# Reading a minibinder interface, one mutant at a time

The target is a DtxR-type helix-turn-helix domain protein from Halogranum. Its binding site combines several helices with neighboring loops.

Target sequence: MTPKVEDCLKAIYYLQDGDIPAASSGIASAIGVKPPTVTTMLQRMDDDGLVHYESYQGARLTERGEKGALKVLRNHRLLELFLTEELGYDWAEVHDEADVLEHHLSETLVKRIEVLLGSPAVDPHGEPIPTAASKFENARHSSR

Starting binder, 93 residues: SKAEEIEQKIKALEKALDKGNFLGAIEIAQELMRAIFRILSPYNEDVRELARKLLKGLGPEEAKAIAEKIVKALDADDPEEAIRILKKAMRNQ

Modelled complex:
Amino acid sequence: MTPKVEDCLKAIYYLQDGDIPAASSGIASAIGVKPPTVTTMLQRMDDDGLVHYESYQGARLTERGEKGALKVLRNHRLLELFLTEELGYDWAEVHDEADVLEHHLSETLVKRIEVLLGSPAVDPHGEPIPTAASKFENARHSSR
Amino acid sequence: SKAEEIEQKIKALEKALDKGNFLGAIEIAQELMRAIFRILSPYNEDVRELARKLLKGLGPEEAKAIAEKIVKALDADDPEEAIRILKKAMRNQ
């Protein structure tokens, strides 16, 4: 998958609401492309089994598409933890770096970062499990 | 400090919006609201339920506005006012 397709999967993951598809205009705005471009992307992603796309309703993730989105989200979270905890990035800087790098991590590098961090409690959808001072576990369920 | 963490996330959100990185803004807004809920959950058990409802309804600009008010309440050491701000935001959904 290309970085642009991965960004599209992330956008749909955040914008869909259960069975309610993410509107094509919202997806286009989120990933910074023009409407004809997003329509072409969504049609191709539908053909590839990543989304269910219908004109005038938008797109929602298939099981395969959701796995793709969650892989990139997990990469993003592991990178943020690594950059802040090990390399001293502050919260104002870390997102730009993670946004670029998340598309380019090998599985080996992700695994080694995860082991270095002590296998942090990152949920299966790439969101961090809150620290011991928090009571929000697996809030990700509200995003499906 | 707790307010400082939220302030830094607000700056990251502003930067993403200014650059037209709207997907990044959505992601940062989610993280910002989750941080707020984590910080406030010790003061009120209802915060978890508010969190689930608010995350589905908030765009990045709305999340930023709420967080700015929360920072002011936290700087004043007034977590009850921060809770009232969250509850008010829920009613406006």
């Amino acid at each position: 998958m290309t970085p642009k397709v991965e960004d599209c999967l992330k956008a749909i993951y955040y914008l869909q609401d259960g069975d309610i598809p993410a509107a094509s205009s919202g997806i286009a705005s989120a990933i910074g492309v023009k409407p004809p471009t997003v329509t072409t992307m969504l049609q191709r992603m539908d053909d590839d089994g990543l989304v269910h796309y219908e004109s005038y309703q938008g797109a929602r993730l298939t099981e395969r598409g959701e796995k793709g989105a969650l892989k990139v989200l997990r990469n993003h979270r592991l990178l943020e933890l690594f950059l802040t905890e090990e390399l001293g990035y502050d919260w104002a800087e870390v997102h730009d770096e993670a946004d670029v790098l998340e598309h380019h991590l090998s599985e080996t590098l992700v695994k080694r970062i995860e082991v270095l961090l002590g296998s942090p409690a990152v949920d299966p959808h790439g969101e961090p499990i809150p620290t011991a001072a928090s009571k929000f576990e697996n809030a990700r369920h509200s995003s499906r | 400090s707790k307010a400082e963490e939220i302030e830094q996330k607000i700056k990251a959100l502003e930067k993403a919006l200014d650059k037209g990185n709207f997907l990044g803004a959505i992601e940062i807004a989610q993280e910002l609201m989750r941080a707020i809920f984590r910080i406030l959950s010790p003061y009120n058990e209802d915060v978890r339920e508010l969190a689930r409802k608010l995350l589905k309804g908030l765009g990045p600009e709305e999340a930023k506005a709420i967080a700015e008010k929360i920072v002011k309440a936290l700087d004043a050491d007034d977590p009850e006012e921060a809770i009232r701000i969250l509850k008010k935001a829920m009613r406006n959904q």

Every structure and outcome here comes from computer prediction rather than laboratory measurement. All substitutions are in the binder, and target residues are identified as such. Each mutant is compared with the parent, the best design so far, and its substitutions are kept only if it replaces that parent.

## Mutant 1

Binder Ile28 rests on target His95, Gln30 lies against target Tyr14, and Pro42 has no stable contact. What follows from changing isoleucine 28 to tyrosine, glutamine 30 to glutamate and proline 42 to tryptophan?

Predicted affinity decreases sharply, and no reliable binding arrangement emerges. Crowding near target His95 is one possible cause among several.

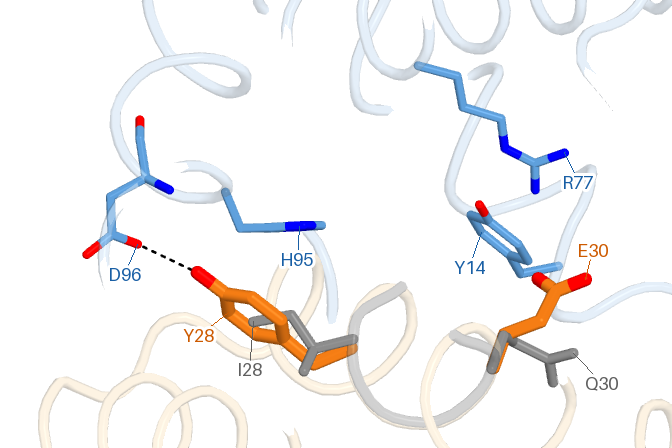
Tyr28 and Glu30 near target Tyr14 and His95, with old side chains gray, new ones orange and target residues blue. Only one of the repeated predictions is pictured each time, with dashes for its possible hydrogen bonds; the text goes by what most predictions agree on, which may be fewer bonds.

## Mutant 2

What if lysine 9 goes to arginine, leucine 23 to phenylalanine and glutamate 31 to threonine? Lys9 touches target Trp91, and Glu31 pairs with target Arg77. Leu23 nestles among target Asp7, Lys10, Ala11 and Ala30, making a backbone hydrogen bond to the last.

The decrease in predicted affinity is large, leaving the complex uncertain. A ring may not fit leucine's niche, and threonine cannot form Glu31's salt bridge.

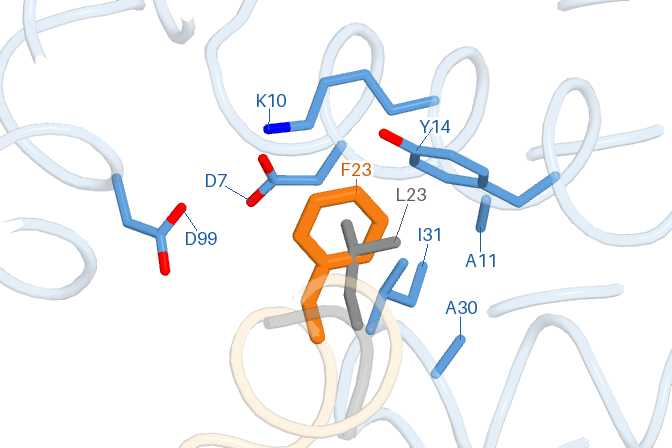
Phe23 near target Asp7, Lys10, Ala11 and Ala30.

## Mutant 3

Glu5 grazes target Trp91, Arg38 has no regular partner, and Arg52 touches target Ser142. How does the binder take glutamate 5 to phenylalanine, arginine 38 to leucine and arginine 52 to asparagine?

Predicted affinity holds roughly steady. The binder shifts, placing Phe5 on target Trp91, Ala132 and Phe136, and Leu38 on target Ile129 and Ala133. Losing the salt bridge from Lys56 to target Asp17 may offset this packing.

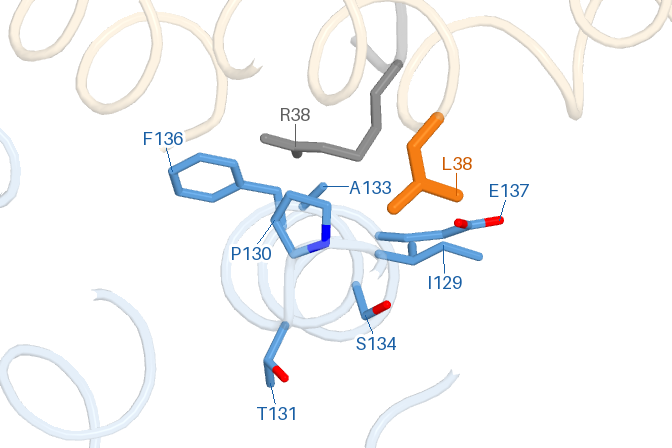
Leu38 near target Ile129 and Ala133.

## Mutant 4

Phe22 covers target Ser29 and Ala30, while Phe37 makes no lasting contact. Does changing phenylalanine 22 to serine and phenylalanine 37 to tyrosine matter?

Predicted affinity hardly moves. Ser22 still touches target Ala30 and Tyr37 remains unengaged, suggesting that position 22 needs no ring.

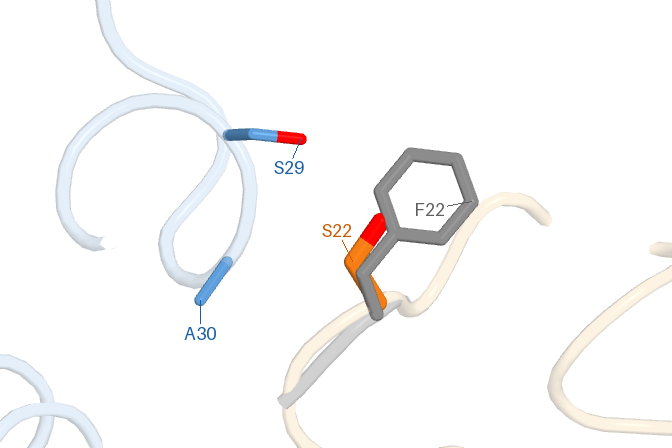
Ser22 beside target Ser29 and Ala30.

## Mutant 5

What about isoleucine 28 to glutamine and glutamate 31 to glutamine, at the contacts with target His95 and Arg77?

Predicted affinity decreases. Gln28 hydrogen-bonds to target His95 and Gln31 to target His125, but the salt bridges to target Arg77 and Asp17 disappear. The neutral bonds may be poor compensation for the Arg77 pairing.

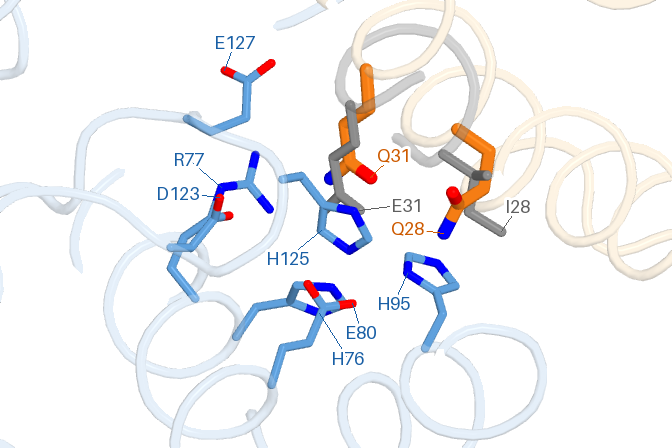
Gln28 and Gln31 near target Arg77, His95 and His125.

## Mutant 6

Phe22 and Leu23 both meet target Ala30, and Arg34 pairs with target Glu127. What comes of phenylalanine 22 to leucine, leucine 23 to tryptophan and arginine 34 to histidine?

Predicted affinity decreases steeply, with no dependable docking. Tryptophan may overfill the space at 23, though its companions could contribute.

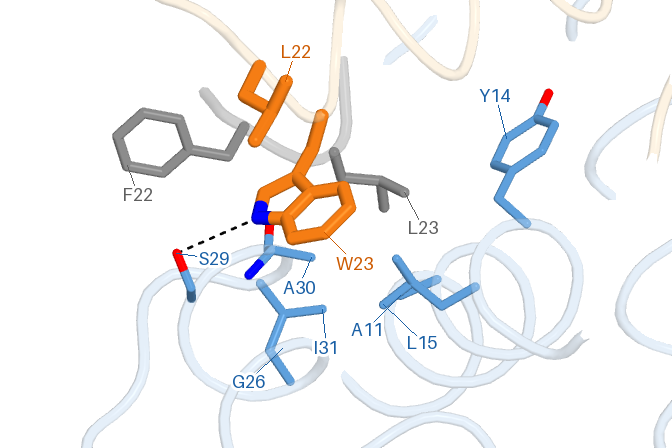
Leu22 and Trp23 near target Ala11, Ser29 and Ala30.

## Mutant 7

How do isoleucine 28 to valine and glutamate 31 to proline fare, again opposite target His95 and Arg77?

Together they decrease predicted affinity. Val28 keeps its partner, while Pro31 leans on target His125 and Glu127. The Arg77 salt bridge is again missing, and proline may also strain the binder's second helix.

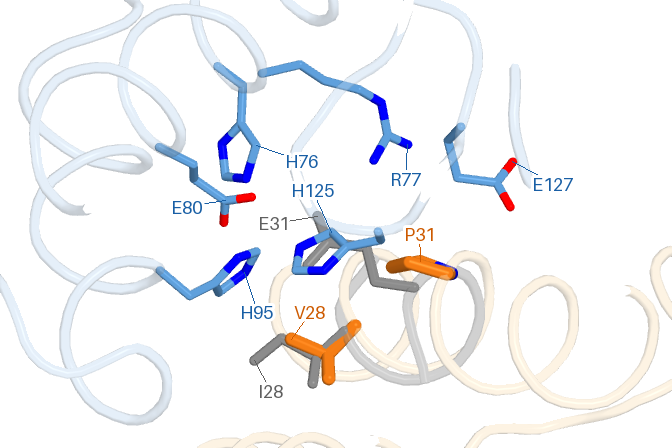
Val28 and Pro31 near target Arg77, His95 and Glu127.

## Mutant 8

Gly24 skims target Asp99, Ile26 and Glu27 lie on target Tyr14, and Glu27 pairs with target Lys10. What happens with glycine 24 to tyrosine, isoleucine 26 to tyrosine and glutamate 27 to tryptophan?

A large decrease in predicted affinity follows, and the binder's placement becomes unclear. Three rings probably crowd this close-fitting stretch while removing a salt bridge.

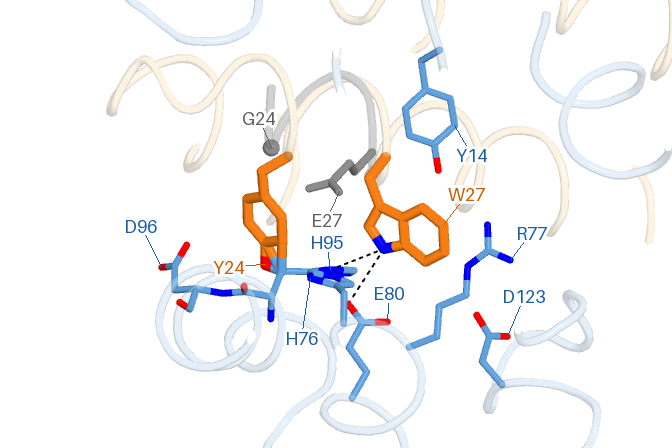
Tyr24 and Trp27 near target Tyr14, His95 and Asp96.

## Mutant 9

Leu23 bonds to the backbone of target Ala30, Ile28 touches target His95, and Arg38 is unpartnered. What results from leucine 23 to proline, isoleucine 28 to leucine and arginine 38 to lysine?

Predicted affinity decreases greatly, without a trustworthy complex. Proline is a plausible culprit, since it lacks both leucine's reach and a backbone amide hydrogen.

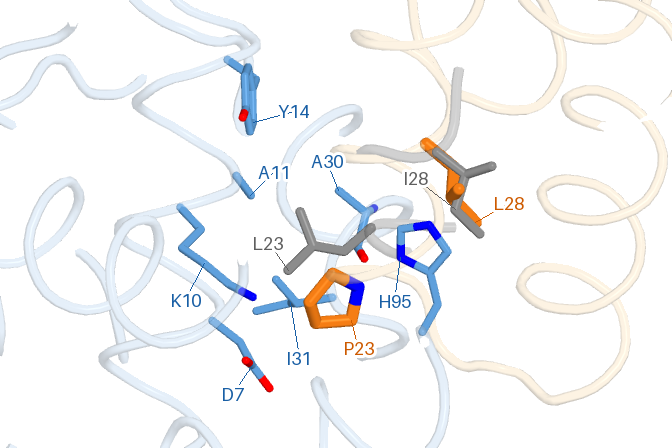
Pro23 and Leu28 near target Ala11, Ala30 and His95.

## Mutant 10

Gln8 hydrogen-bonds to the backbone of target Trp91, while Lys19 and Lys56 pair with target Asp96 and Asp17. What about glutamine 8 to lysine, lysine 19 to arginine and lysine 56 to leucine?

Here predicted affinity decreases. Arg19 keeps its salt bridge, but Lys8 and Leu56 merely touch their partners. The binder shifts, and Lys15 trades target Asp96 for Glu93. Lost polar bonds may contribute, though no single cause stands out.

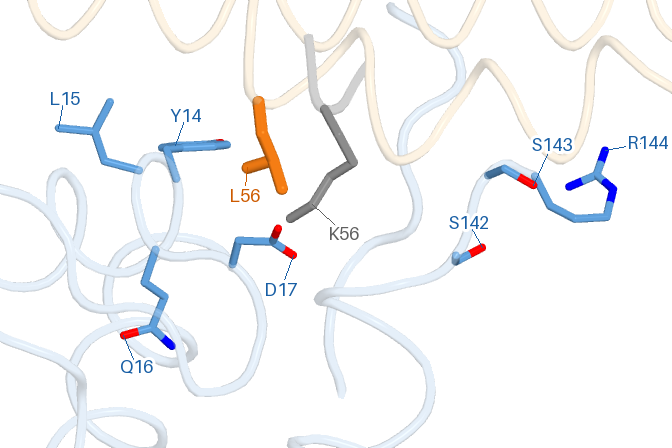
Leu56 near target Gln16 and Asp17.

## Mutant 11

Leu23 and Glu27 both contact target Lys10, one by packing and one by charge. How do leucine 23 to isoleucine and glutamate 27 to aspartate perform?

Despite the similar chemistry, predicted affinity decreases sharply and no convincing complex appears. Shape may matter here: isoleucine branches closer to the backbone, and aspartate is one carbon shorter.

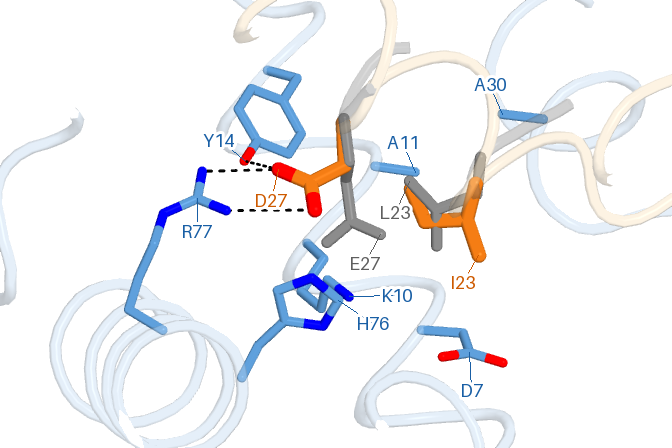
Ile23 and Asp27 near target Lys10, Tyr14 and Ala30.

## Mutant 12

Lys9 touches target Trp91, Arg34 pairs with target Glu127, and Arg48 has no consistent contact. What follows lysine 9 to leucine, arginine 34 to aspartate and arginine 48 to tyrosine?

Predicted affinity is essentially unchanged. Leu9 retains its contact and Tyr48 finds none. As the binder shifts, Asp34 pairs with target Arg77, so one salt bridge apparently replaces another.

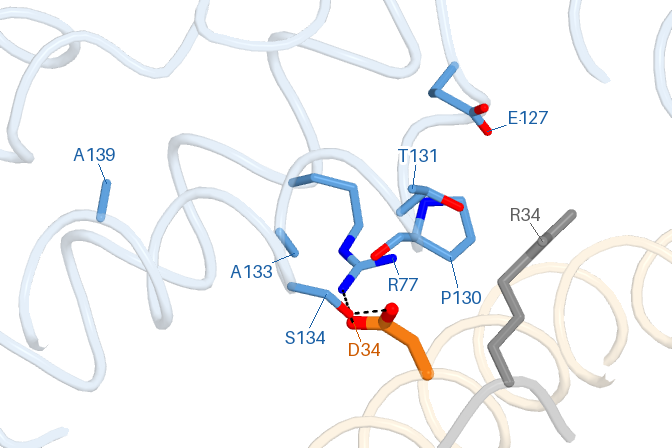
Asp34 near target Arg77 and Glu127.

## Mutant 13

Leu23 sits against target Ala11 and its neighbors, whereas Arg38 has no steady partner. What do leucine 23 to tryptophan and arginine 38 to isoleucine do?

They bring a large decrease in predicted affinity and an unresolved binding mode. Mutant 3 tolerates a hydrophobic residue at 38, so suspicion falls on tryptophan's bulk.

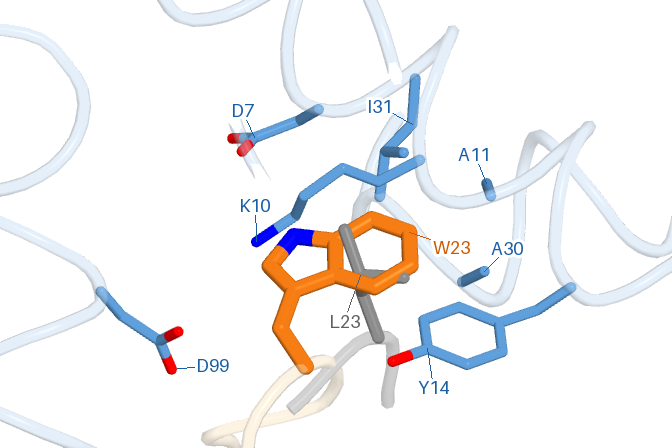
Trp23 near target Lys10, Ala11 and Ala30.

## Mutant 14

Lys15 forms a salt bridge with target Asp96, and Phe22 lies over target Ser29 and Ala30. What if lysine 15 goes to histidine and phenylalanine 22 to asparagine?

Predicted affinity increases, making this the new parent. His15 hydrogen-bonds to target Asp96 and touches target Ala92, while Asn22 bonds to the backbone of target Ser29. With the binder repositioned, Gln30 bonds to the backbone of target Tyr14, and Lys56 to that of target Tyr14 and Gln16. This network plausibly outweighs the lost salt bridges.

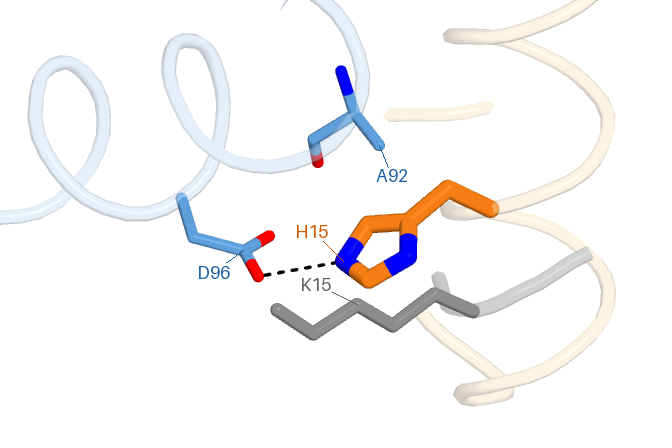
His15 beside target Ala92 and Asp96.

## Mutant 15

Gln8 hydrogen-bonds to target Trp91, Ala12 brushes target Trp91 and His95, and Ile28 rests on that histidine. What comes of glutamine 8 to aspartate, alanine 12 to methionine and isoleucine 28 to leucine?

The trio increases predicted affinity and passes into the parent. Asp8 loses contact, but Met12 settles on target Trp91 and Leu28 stays on target His95. Fuller hydrophobic coverage of these rings is a likely reason.

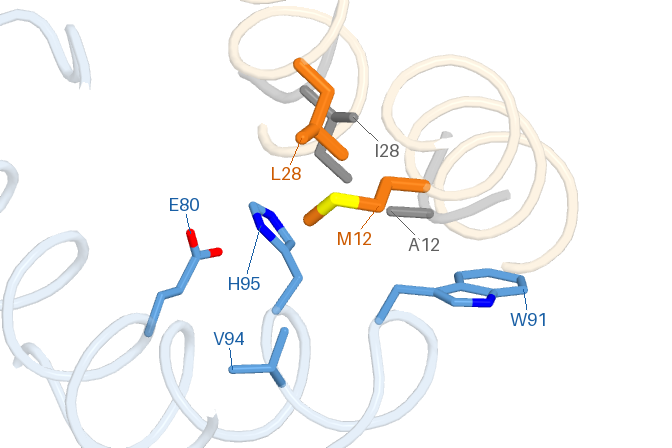
Met12 and Leu28 near target Trp91 and His95.

## Mutant 16

Gly24 just reaches target His95, while Ala35 and Gly57 have no stable partners. How do glycine 24 to serine, alanine 35 to methionine and glycine 57 to lysine fare?

Predicted affinity increases, and this mutant becomes the parent. Ser24 hydrogen-bonds to target His95 and Asp99, although Asn21 loses its bond to the latter. Met35 lies on target His125, whose backbone now bonds to Arg38, and Lys57 grazes target Asp17. The small hydroxyl and the added loop contacts may both help.

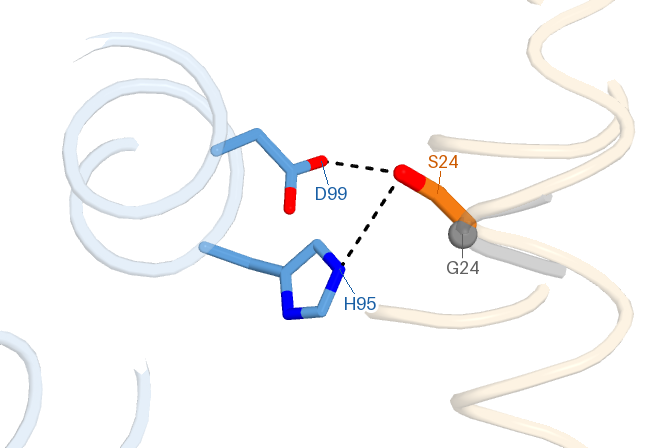
Ser24 beside target His95 and Asp99.

## Mutant 17

His15 touches target Trp91 and bonds to target Asp96, while Glu27 pairs with target Lys10 and lies on target Tyr14. What about histidine 15 to tyrosine and glutamate 27 to aspartate?

The pair decreases predicted affinity. Tyr15 keeps the packing but loses the bond. Asp27 hydrogen-bonds to target Tyr14 and swaps target Lys10 for Arg77, while Glu31 ends up near the acidic target residues Asp123 and Glu127. The lost bond and added repulsion may both cost something.

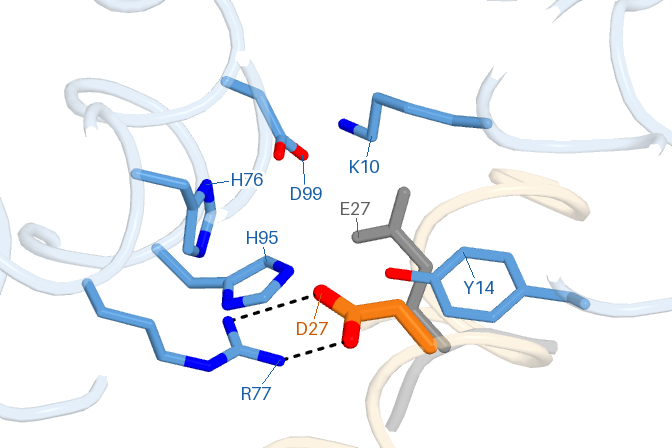
Asp27 near target Lys10, Tyr14 and Arg77.

## Mutant 18

Lys11 touches target Trp91, Leu28 rests on target His95, and Arg34 pairs with target Glu127 close to target Arg77. What follows lysine 11 to glutamate, leucine 28 to lysine and arginine 34 to glutamate?

Predicted affinity decreases greatly, even though Lys28 bonds to target Glu80 and His95. Glu11 loses contact, Glu34 faces the like charge of target Glu127, and Ser24 and Arg38 each lose a hydrogen bond. Repulsion probably contributes, but mutant 12 shows that an acid at 34 can be tolerated when it finds target Arg77.

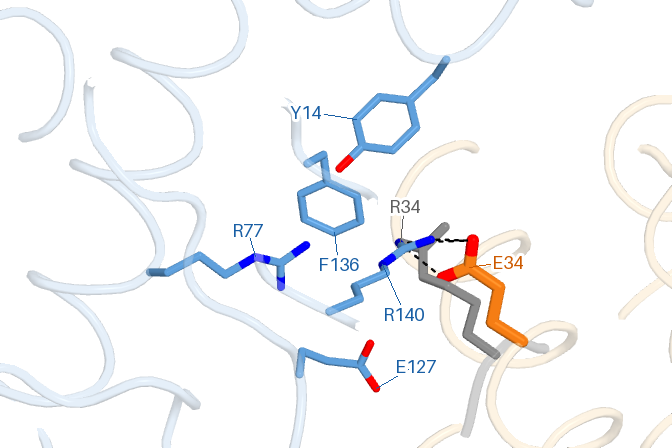
Glu34 near target Arg77 and Glu127.

## Mutant 19

Arg52, Leu55 and Gly59 have no lasting target contacts in this parent. Do arginine 52 to glutamine, leucine 55 to valine and glycine 59 to serine make a difference?

Predicted affinity stays about level, probably because none of the new residues engages the target either.

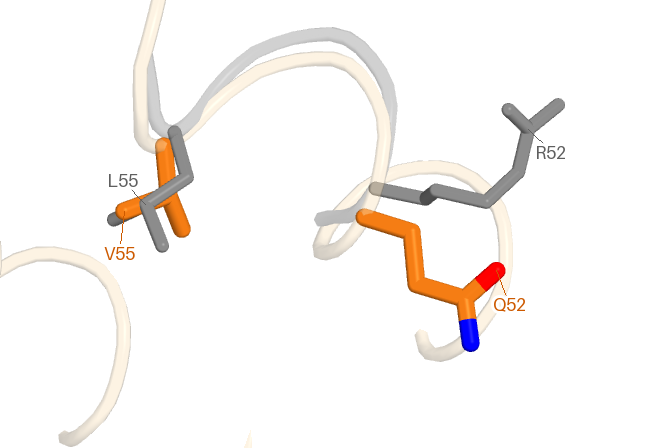
Gln52 and Val55, with no target residue close enough to show.

## What the predictions favor

The best design is mutant 16, which carries the substitutions of mutants 14, 15 and 16. Its interface is confidently modelled, and its predicted affinity far exceeds that of the start.

Final sequence: SKAEEIEDKIKMLEHALDKGNNLSAIELAQELMRMIFRILSPYNEDVRELARKLLKKLGPEEAKAIAEKIVKALDADDPEEAIRILKKAMRNQ

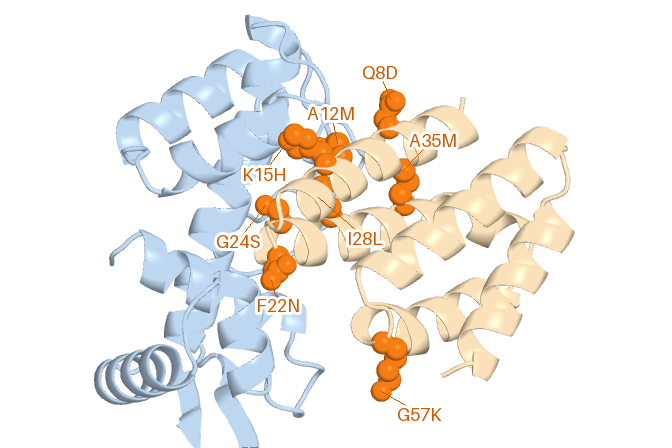
The final complex, with the target pale blue, the binder pale orange and side chains that differ from the start as orange spheres.

Because substitutions always come in groups, individual preferences remain inferences. The binder's second helix carries most of the interface. The predictions favor leucine at 23, against target Asp7, Lys10 and Ala11, since every mutant replacing it fares much worse. They also favor glutamates at 27 and 31, pairing with target Lys10 and Arg77, and arginines at 34 and 38 facing target Glu127.

The target's rings suit nonpolar cover: Met12 on target Trp91, Ile26 on target Tyr14, Leu28 on target His95 and Met35 on target His125. Around these, the modelled interface uses hydrogen bonds from His15 to target Asp96, from a small Ser24 to target His95 and Asp99, and from Asn22, Gln30 and Lys56 to the target's backbone.

The predictions argue against bulky rings at binder positions 23, 24 and 26 to 28, proline at 23 or 31, a shortened acid at 27, and an unpaired acid facing target Glu127.